The target is a PqqD family protein from an unclassified Brachybacterium.

Target sequence: MRYRLKDLVHDEHEDGTMWVGALPHGPIVQVTGAGLLVMDAMLAAEGEPRDAAEITAFLRTMYEDLPVEAEGMIAEFLRELEQLGVVEQEH

Starting binder sequence: SSRREEFYRELARAVLEKYRNGEPVEIPVFDDESLSRYYRVIIDKDGDITVIRLDDDEDDEEEEERIAELREAVRDFIDELEEYLQ

A model of the two together, with the target as the first chain:
């Protein structure tokens, strides 16, 4: 399942926290740690759809100790973000 | 930066609209390692902050500290938003 970020506003604080507004009607969401890495990967895609495997592969090029379960965890995270209106499914 | 100011201005508008409709502001919070939805923070129109844990894991002192830190971070965040409403 491939996703792209919806039209949203975001702010990354120096403490490693990102606040995301899925405006005009969506929630404010807070992410840190691994969630921040996923959000940064999707922001770097500049609207190109990505699936969990693609995001995981990208992160493994930058970080050597991702858990074996990372792809499954990212897939569930994307599903949660879609339910919150932060991302949308491609087609 | 101007990007940060734009972010807070847009969020302040959204928060104000929720308050006009009698709706609370809700903030889903994801755990930094498991990527699971961990807390749901609710801010009512009076500024009262409620933190609701979304899983049934056991409580401990570290979690109570984490909840206190989250409450403070949310309070600081809302205080900053209110500056953009003036």
């Amino acid at each position: 399942m491939r996703y792209r970020l919806k039209d949203l506003v975001h702010d990354e604080h120096e403490d490693g926290t990102m606040w995301v507004g899925a405006l005009p009607h969506g929630p404010i969401v807070q992410v840190t740690g691994a969630g921040l890495l996923v959000m940064d990967a999707m922001l770097a895609a500049e609207g190109e759809p990505r699936d969990a495997a693609e995001i995981t592969a990208f992160l493994r090029t930058m970080y050597e100790d991702l858990p074996v379960e990372a792809e499954g965890m990212i897939a569930e995270f994307l599903r949660e973000l879609e339910q919150l209106g932060v991302v949308e499914q491609e087609h | 930066s101007s990007r940060r100011e734009e972010f807070y201005r847009e969020l302040a508008r959204a928060v104000l609209e929720k308050y006009r409709n009698g709706e609370p502001v809700e903030i889903p919070v994801f755990d930094d390692e498991s990527l699971s939805r961990y807390y749901r923070v609710i801010i009512d129109k009076d500024g009262d902050i409620t933190v609701i844990r979304l899983d049934d894991d056991e409580d401990d002192e570290e979690e109570e500290e984490r909840i206190a830190e989250l409450r403070e971070a949310v309070r600081d965040f809302i205080d900053e938003l209110e500056e953009y409403l003036q």

All structures and changes in binding described here come from computation, not from experiment.

## Design 1: D32S

The binder's loop residue D32 lies against target T32 and forms a main-chain hydrogen bond with target A34. With serine here, predicted affinity is lower than for the starting design, which remains the baseline. The complex cannot be placed reliably, so the new contacts are unknown. Serine has the same backbone groups, which suggests that the aspartate side chain helps hold the loop in shape.

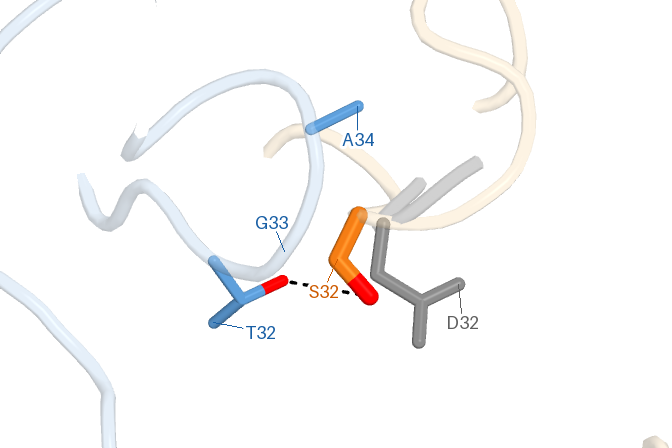
D32S beside target T32, G33 and A34, with the old side chain in gray, the new one in orange and the target's residues in blue. Each close-up shows one of several predicted models, with close polar atoms joined by dashes; a bond that most other predictions lack is treated as absent in the text.

## Design 2: V25A

V25, on the binder's first strand, only grazes target I28. Trimming it to alanine makes the modelled interaction much weaker and leaves the binding mode uncertain. So slight a contact hardly explains the loss. Valine favors strand geometry and may be supporting the binder's own fold.

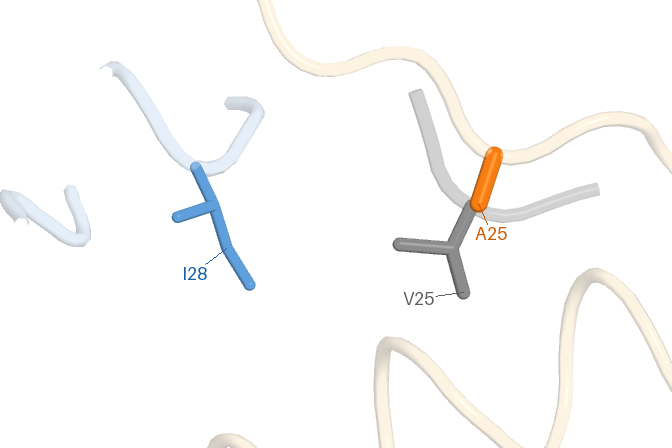
V25A with target I28.

## Design 3: S34R

Arginine replaces S34, a binder loop residue at the fringe of target M73. The predicted effect is negative, and no dependable arrangement of the chains emerges. A long, charged side chain may be hard to accommodate beside this nonpolar part of the target helix.

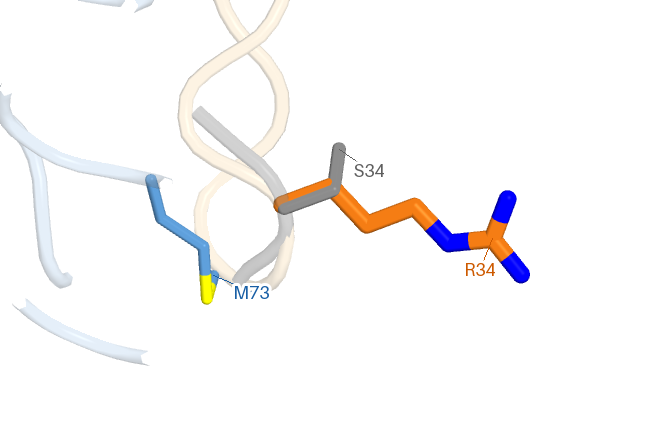
S34R next to target M73.

## Design 4: L35M

Binder L35 reaches from the same loop into a hydrophobic patch formed by target A34, M73, I74 and F77. The methionine design is expected to be a weaker binder, and its position on the target is unresolved. Methionine is also nonpolar, so leucine's branched, less flexible shape probably matters.

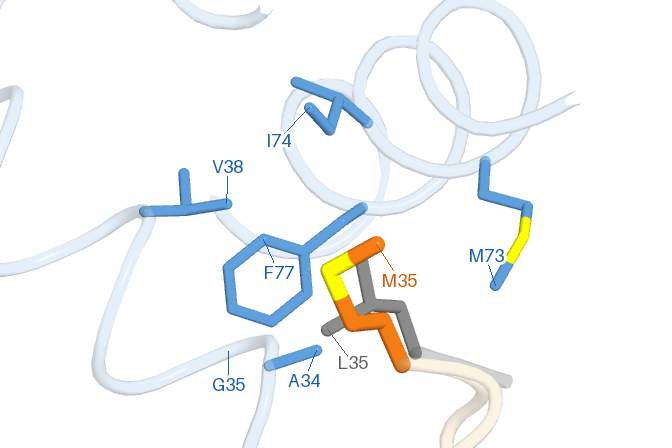
L35M among target A34, G35, V38, M73, I74 and F77.

## Design 5: L35K

Lysine now takes the place of binder L35 against those helical residues. Predicted affinity is far lower, with no trustworthy model of the complex. The likely cost is that of stripping water from a charged amine in a patch that offers it no partner.

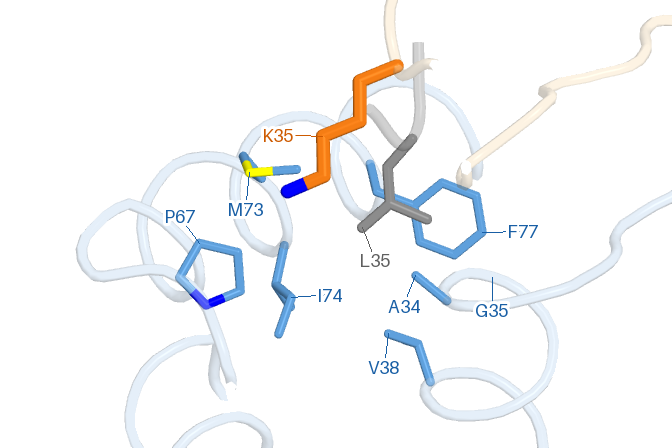
L35K laid onto the earlier design's pose, with target residues including A34, M73, I74 and F77.

## Design 6: L35Y

Tyrosine puts an aromatic ring and a hydroxyl where binder L35 meets target M73, I74 and F77. This design is markedly inferior by the score, and its docking is uncertain. The ring may be too large for the space, and the hydroxyl may lack a hydrogen-bond partner.

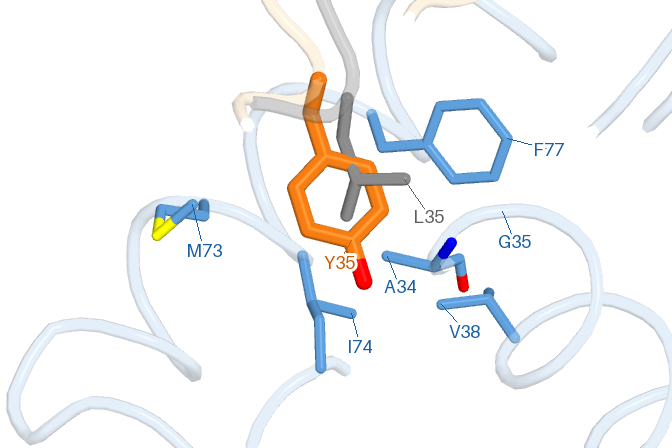
L35Y with target A34, G35, V38, M73, I74 and F77.

## Design 7: L35F

Phenylalanine offers the same target patch a ring without the hydroxyl in place of binder L35. The modelled interaction gets weaker, though less severely than with tyrosine, and the complex is again poorly defined. Together, these substitutions suggest that a different shape is costly and an added polar group more so. Leucine stays.

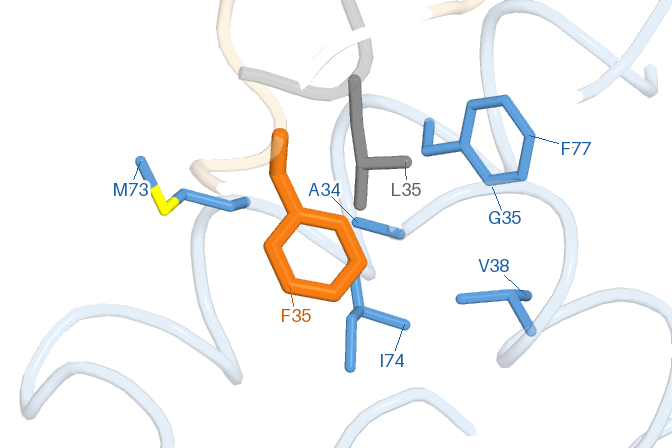
L35F surrounded by target A34, G35, V38, M73, I74 and F77.

## Design 8: E26Y

E26, on the binder's first strand, makes only glancing contact with target P27 and I28. Changing it to tyrosine has a negative predicted effect. No reliable bound structure results, and the original contacts are too marginal to explain why.

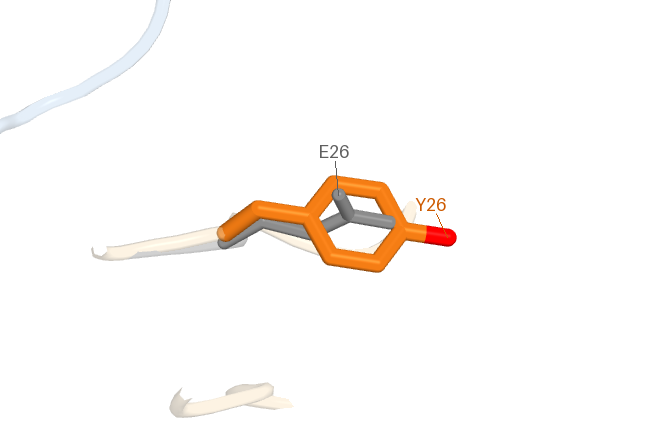
E26Y laid onto the earlier design's pose, with no target residue near enough to draw.

## Design 9: F77I

The binder's F77, on its second helix, rests against target W19 and I28. With isoleucine, the design is expected to be a much weaker binder, and its orientation is in doubt. A shorter, beta-branched side chain probably cannot reproduce the ring's reach, and it is less suited to a helix.

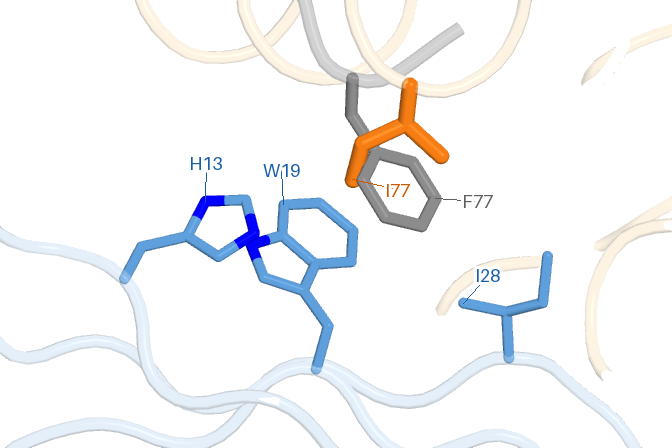
F77I facing target H13, W19 and I28.

## Design 10: F30L

Binder F30 sits between the target's strand residues V29 and V31 and its helical F77, E80, L81 and L84, while its backbone hydrogen-bonds to target Q30. Predicted affinity is much lower with leucine, which gives no settled binding mode. This largely nonpolar pocket seems to need the volume and flat face of the ring.

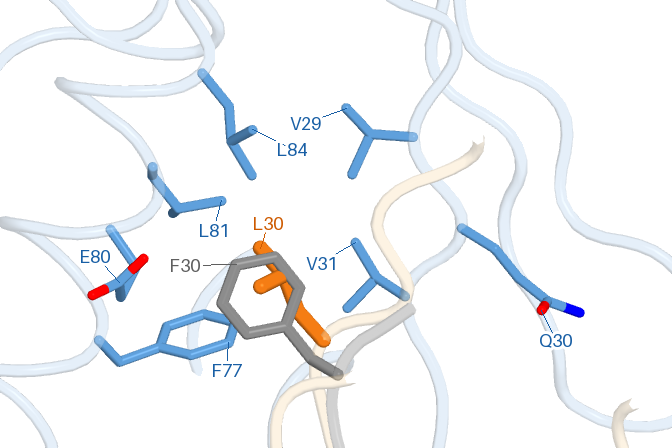
F30L amid target V29, Q30, V31, F77, E80, L81 and L84.

## Design 11: E26W

Tryptophan replaces binder E26, which skirts target P27 and I28. The design is inferior by the score and cannot be positioned with confidence. As with tyrosine, the contacts give no explanation, although an aromatic group pointing away from the target would have little to gain.

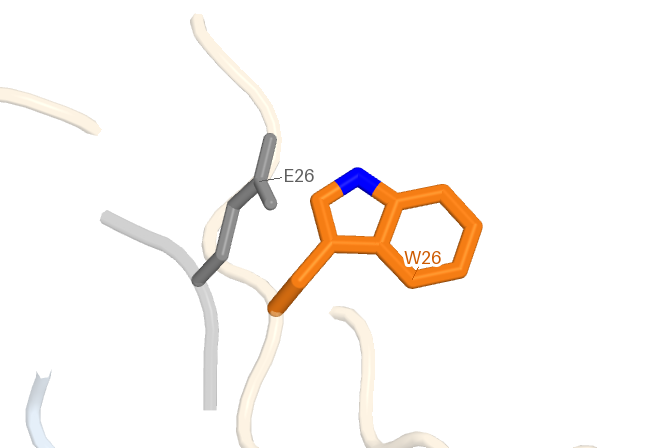
E26W, with no target residue close enough to be shown.

## Design 12: I27F

I27, on the binder's first strand, nestles against target W19, I28 and V29. Phenylalanine makes the modelled interaction weaker, and the predicted arrangement is unreliable. Binder F77 already contacts target W19 and I28, so another ring may crowd that surface.

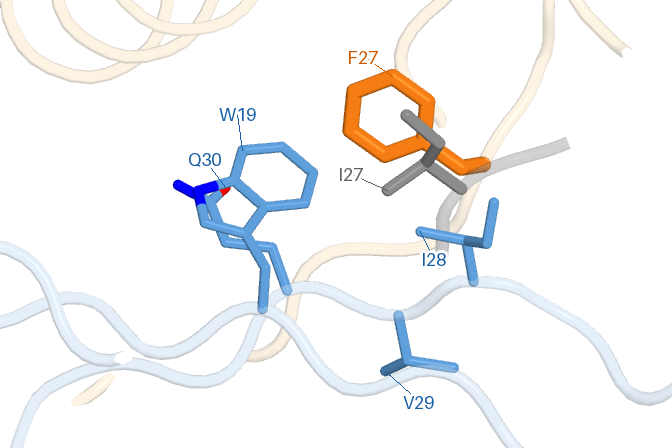
I27F with target W19, I28, V29 and Q30.

## Design 13: F30I

Isoleucine is substituted for binder F30, in the pocket lined by target V29, V31, F77, L81 and L84. The predicted effect is strongly negative, with the placement of the binder unclear. This matches the leucine result and suggests that neither aliphatic shape fills the space left by the ring.

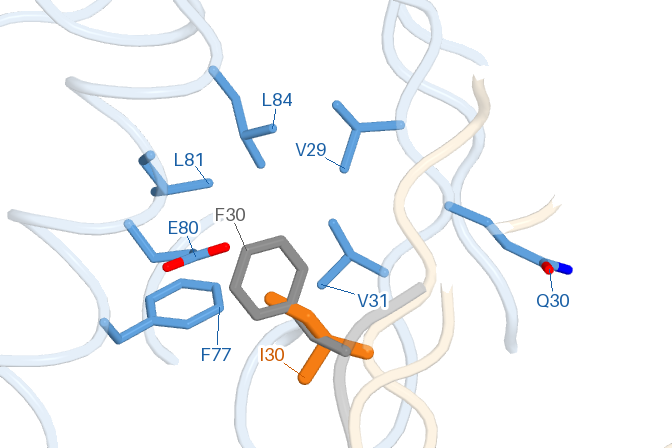
F30I between target V29, Q30 and V31 and target F77, E80, L81 and L84.

## Design 14: D32G

Glycine removes the side chain of binder D32, the residue that touches target T32 and bonds through its backbone to target A34. Predicted affinity is lower, and no convincing complex is obtained. Like serine, glycine may fail to hold the loop in position for that hydrogen bond.

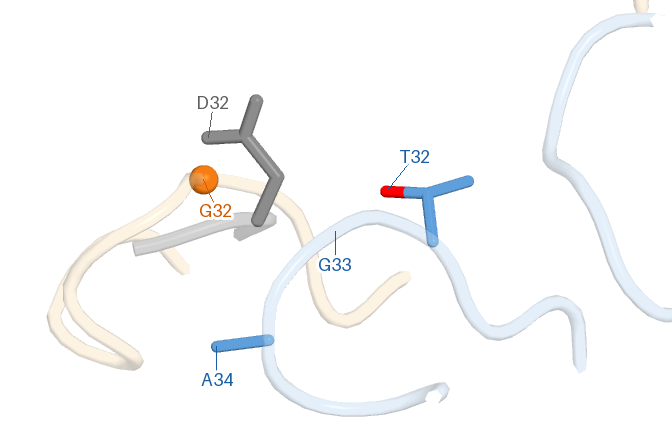
D32G alongside target T32, G33 and A34.

## Design 15: F77E

Glutamate replaces the binder's F77 against target W19 and I28. The design is expected to be a weaker binder, and its contacts cannot be assigned reliably. Losing the ring is the probable cause. The penalty is smaller than with isoleucine, so hydrophobicity alone cannot account for this position; glutamate may suit the helix better.

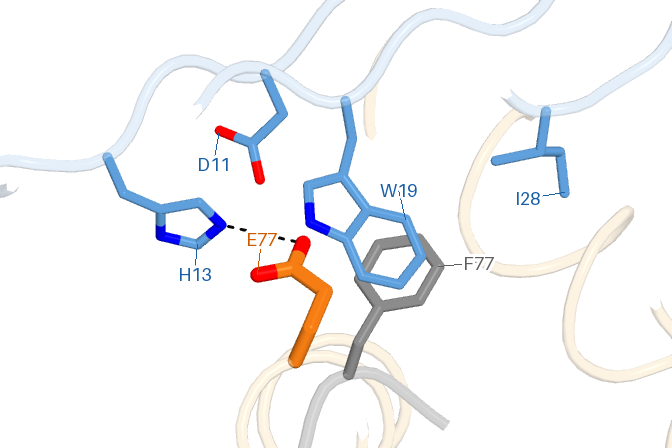
F77E near target D11, H13, W19 and I28.

## Design 16: R37A

Binder R37, in the loop, forms a salt bridge with target E80 and leans on target L84. With alanine, predicted affinity is higher, and this design becomes the baseline. A37 keeps only a light contact with E80, so the contacts do not explain the gain. An exposed salt bridge often contributes little, and dropping the long side chain may let the loop settle more easily.

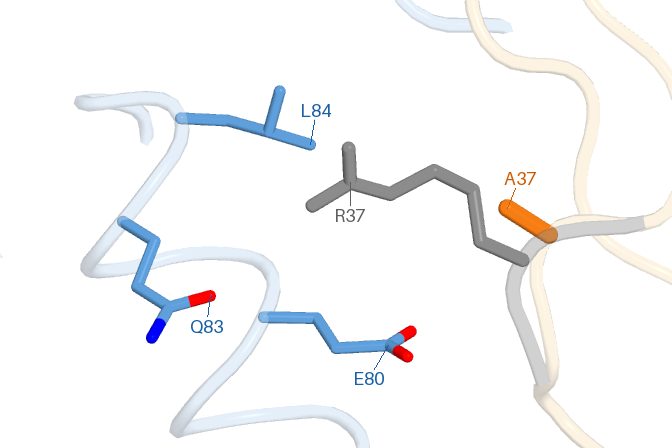
R37A with target E80, Q83 and L84.

## Design 17: E17R

On the R37A baseline, arginine replaces E17, a residue of the binder's first helix that just brushes target H25. The modelled interaction gets much weaker, and the substitution is not kept. R17 gains a hydrogen bond to the backbone of target P24, but binder E10 loses its contact with target V9. The charge reversal may shift the helix, although these changes alone do not clearly account for so large a loss.

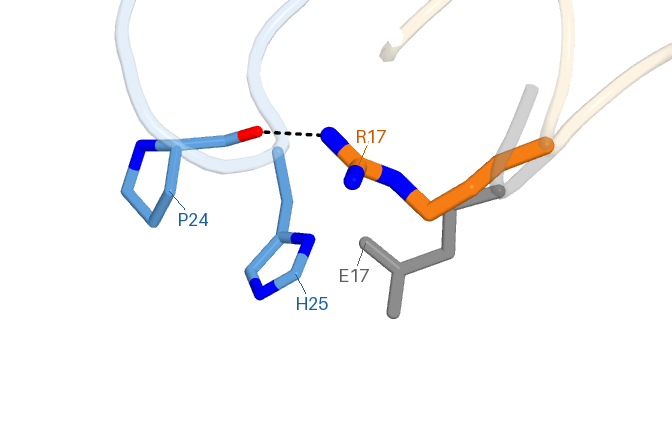
E17R beside target P24 and H25.

## Design 18: P28I

In the R37A baseline, binder P28 lies on the first strand, touching target V29 and L84 and making a backbone hydrogen bond with target Q30. The isoleucine design is far superior by the score and takes over as the baseline. The new residue contacts target P27 and L84, keeps the bond to Q30 and adds a backbone hydrogen bond with target I28. Proline has no amide hydrogen to donate, so replacing it probably completes the pairing between the binder and target strands. Isoleucine also favors strand geometry and suits its nonpolar neighbors.

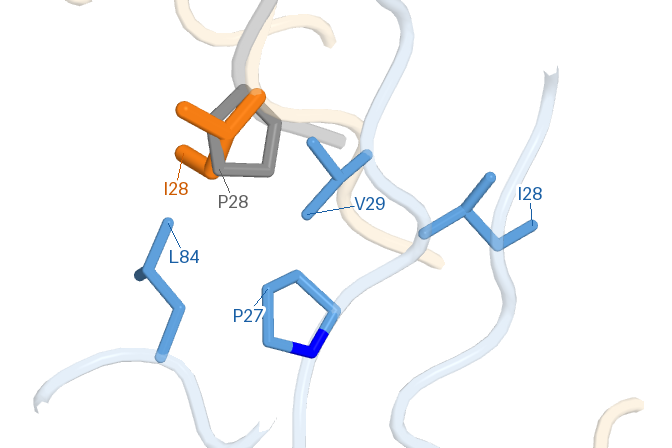
P28I with target P27, I28, V29 and L84.

## Design 19: L11V

With R37A and P28I in place, valine replaces L11, which extends from the binder's first helix to target L23 and I28. The predicted effect is positive, and the substitution is carried forward. V11 still touches L23 but no longer reaches target I28. The contacts do not show why this helps; a smaller side chain may allow the helix to sit more comfortably against the target.

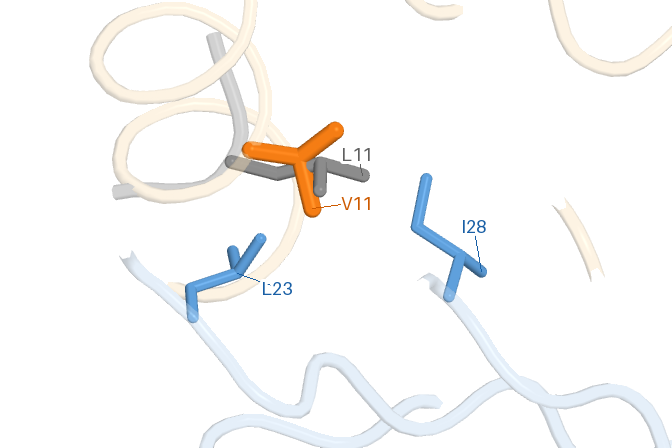
L11V next to target L23 and I28.

## The best design and what the target favors

The best design combines R37A, P28I and L11V. Its predicted affinity is far higher than that of the starting design, and its interface is modelled with confidence.

Final binder sequence: SSRREEFYREVARAVLEKYRNGEPVEIIVFDDESLSAYYRVIIDKDGDITVIRLDDDEDDEEEEERIAELREAVRDFIDELEEYLQ

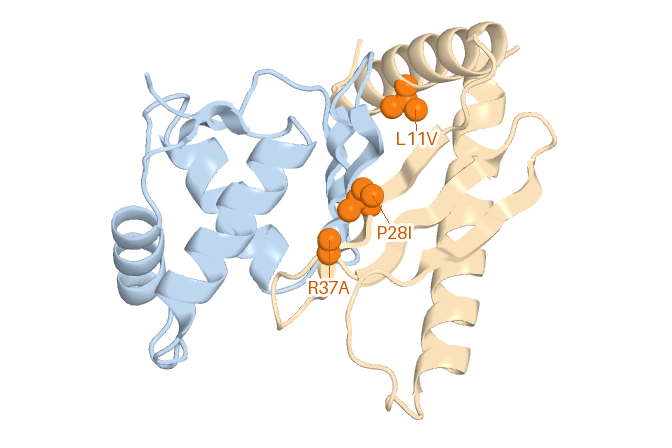
The whole final complex, with the target in pale blue, the binder in pale orange and the side chains that differ from the start as orange spheres.

The predictions favor a binder strand that pairs with the target's backbone at I28 and Q30, here through binder residues 26, 28 and 30. Position 28 does much better with isoleucine than with proline, probably because it can donate a backbone hydrogen bond.

Around that strand, the target appears to want closely matched nonpolar shapes. Binder F30 needs its ring in the pocket bounded by target V29, V31, F77, L81 and L84. Binder L35 suits the patch at target A34, M73, I74 and F77, where polar or charged replacements fare worst. Binder I27 and F77 cover target W19 and I28, with isoleucine preferred at the former and phenylalanine at the latter. In the final model, the first helix adds a salt bridge from binder R4 to target D11 and seats binder F7 against target V9 and W19, although neither residue was varied.

At the margins, the predictions favor smaller side chains at binder positions 11 and 37, and keeping V25, E26, D32 and S34. They argue against arginine at 17, 34 or 37, even where it makes a hydrogen bond or salt bridge, and against adding aromatic bulk at 26, 27 or 35.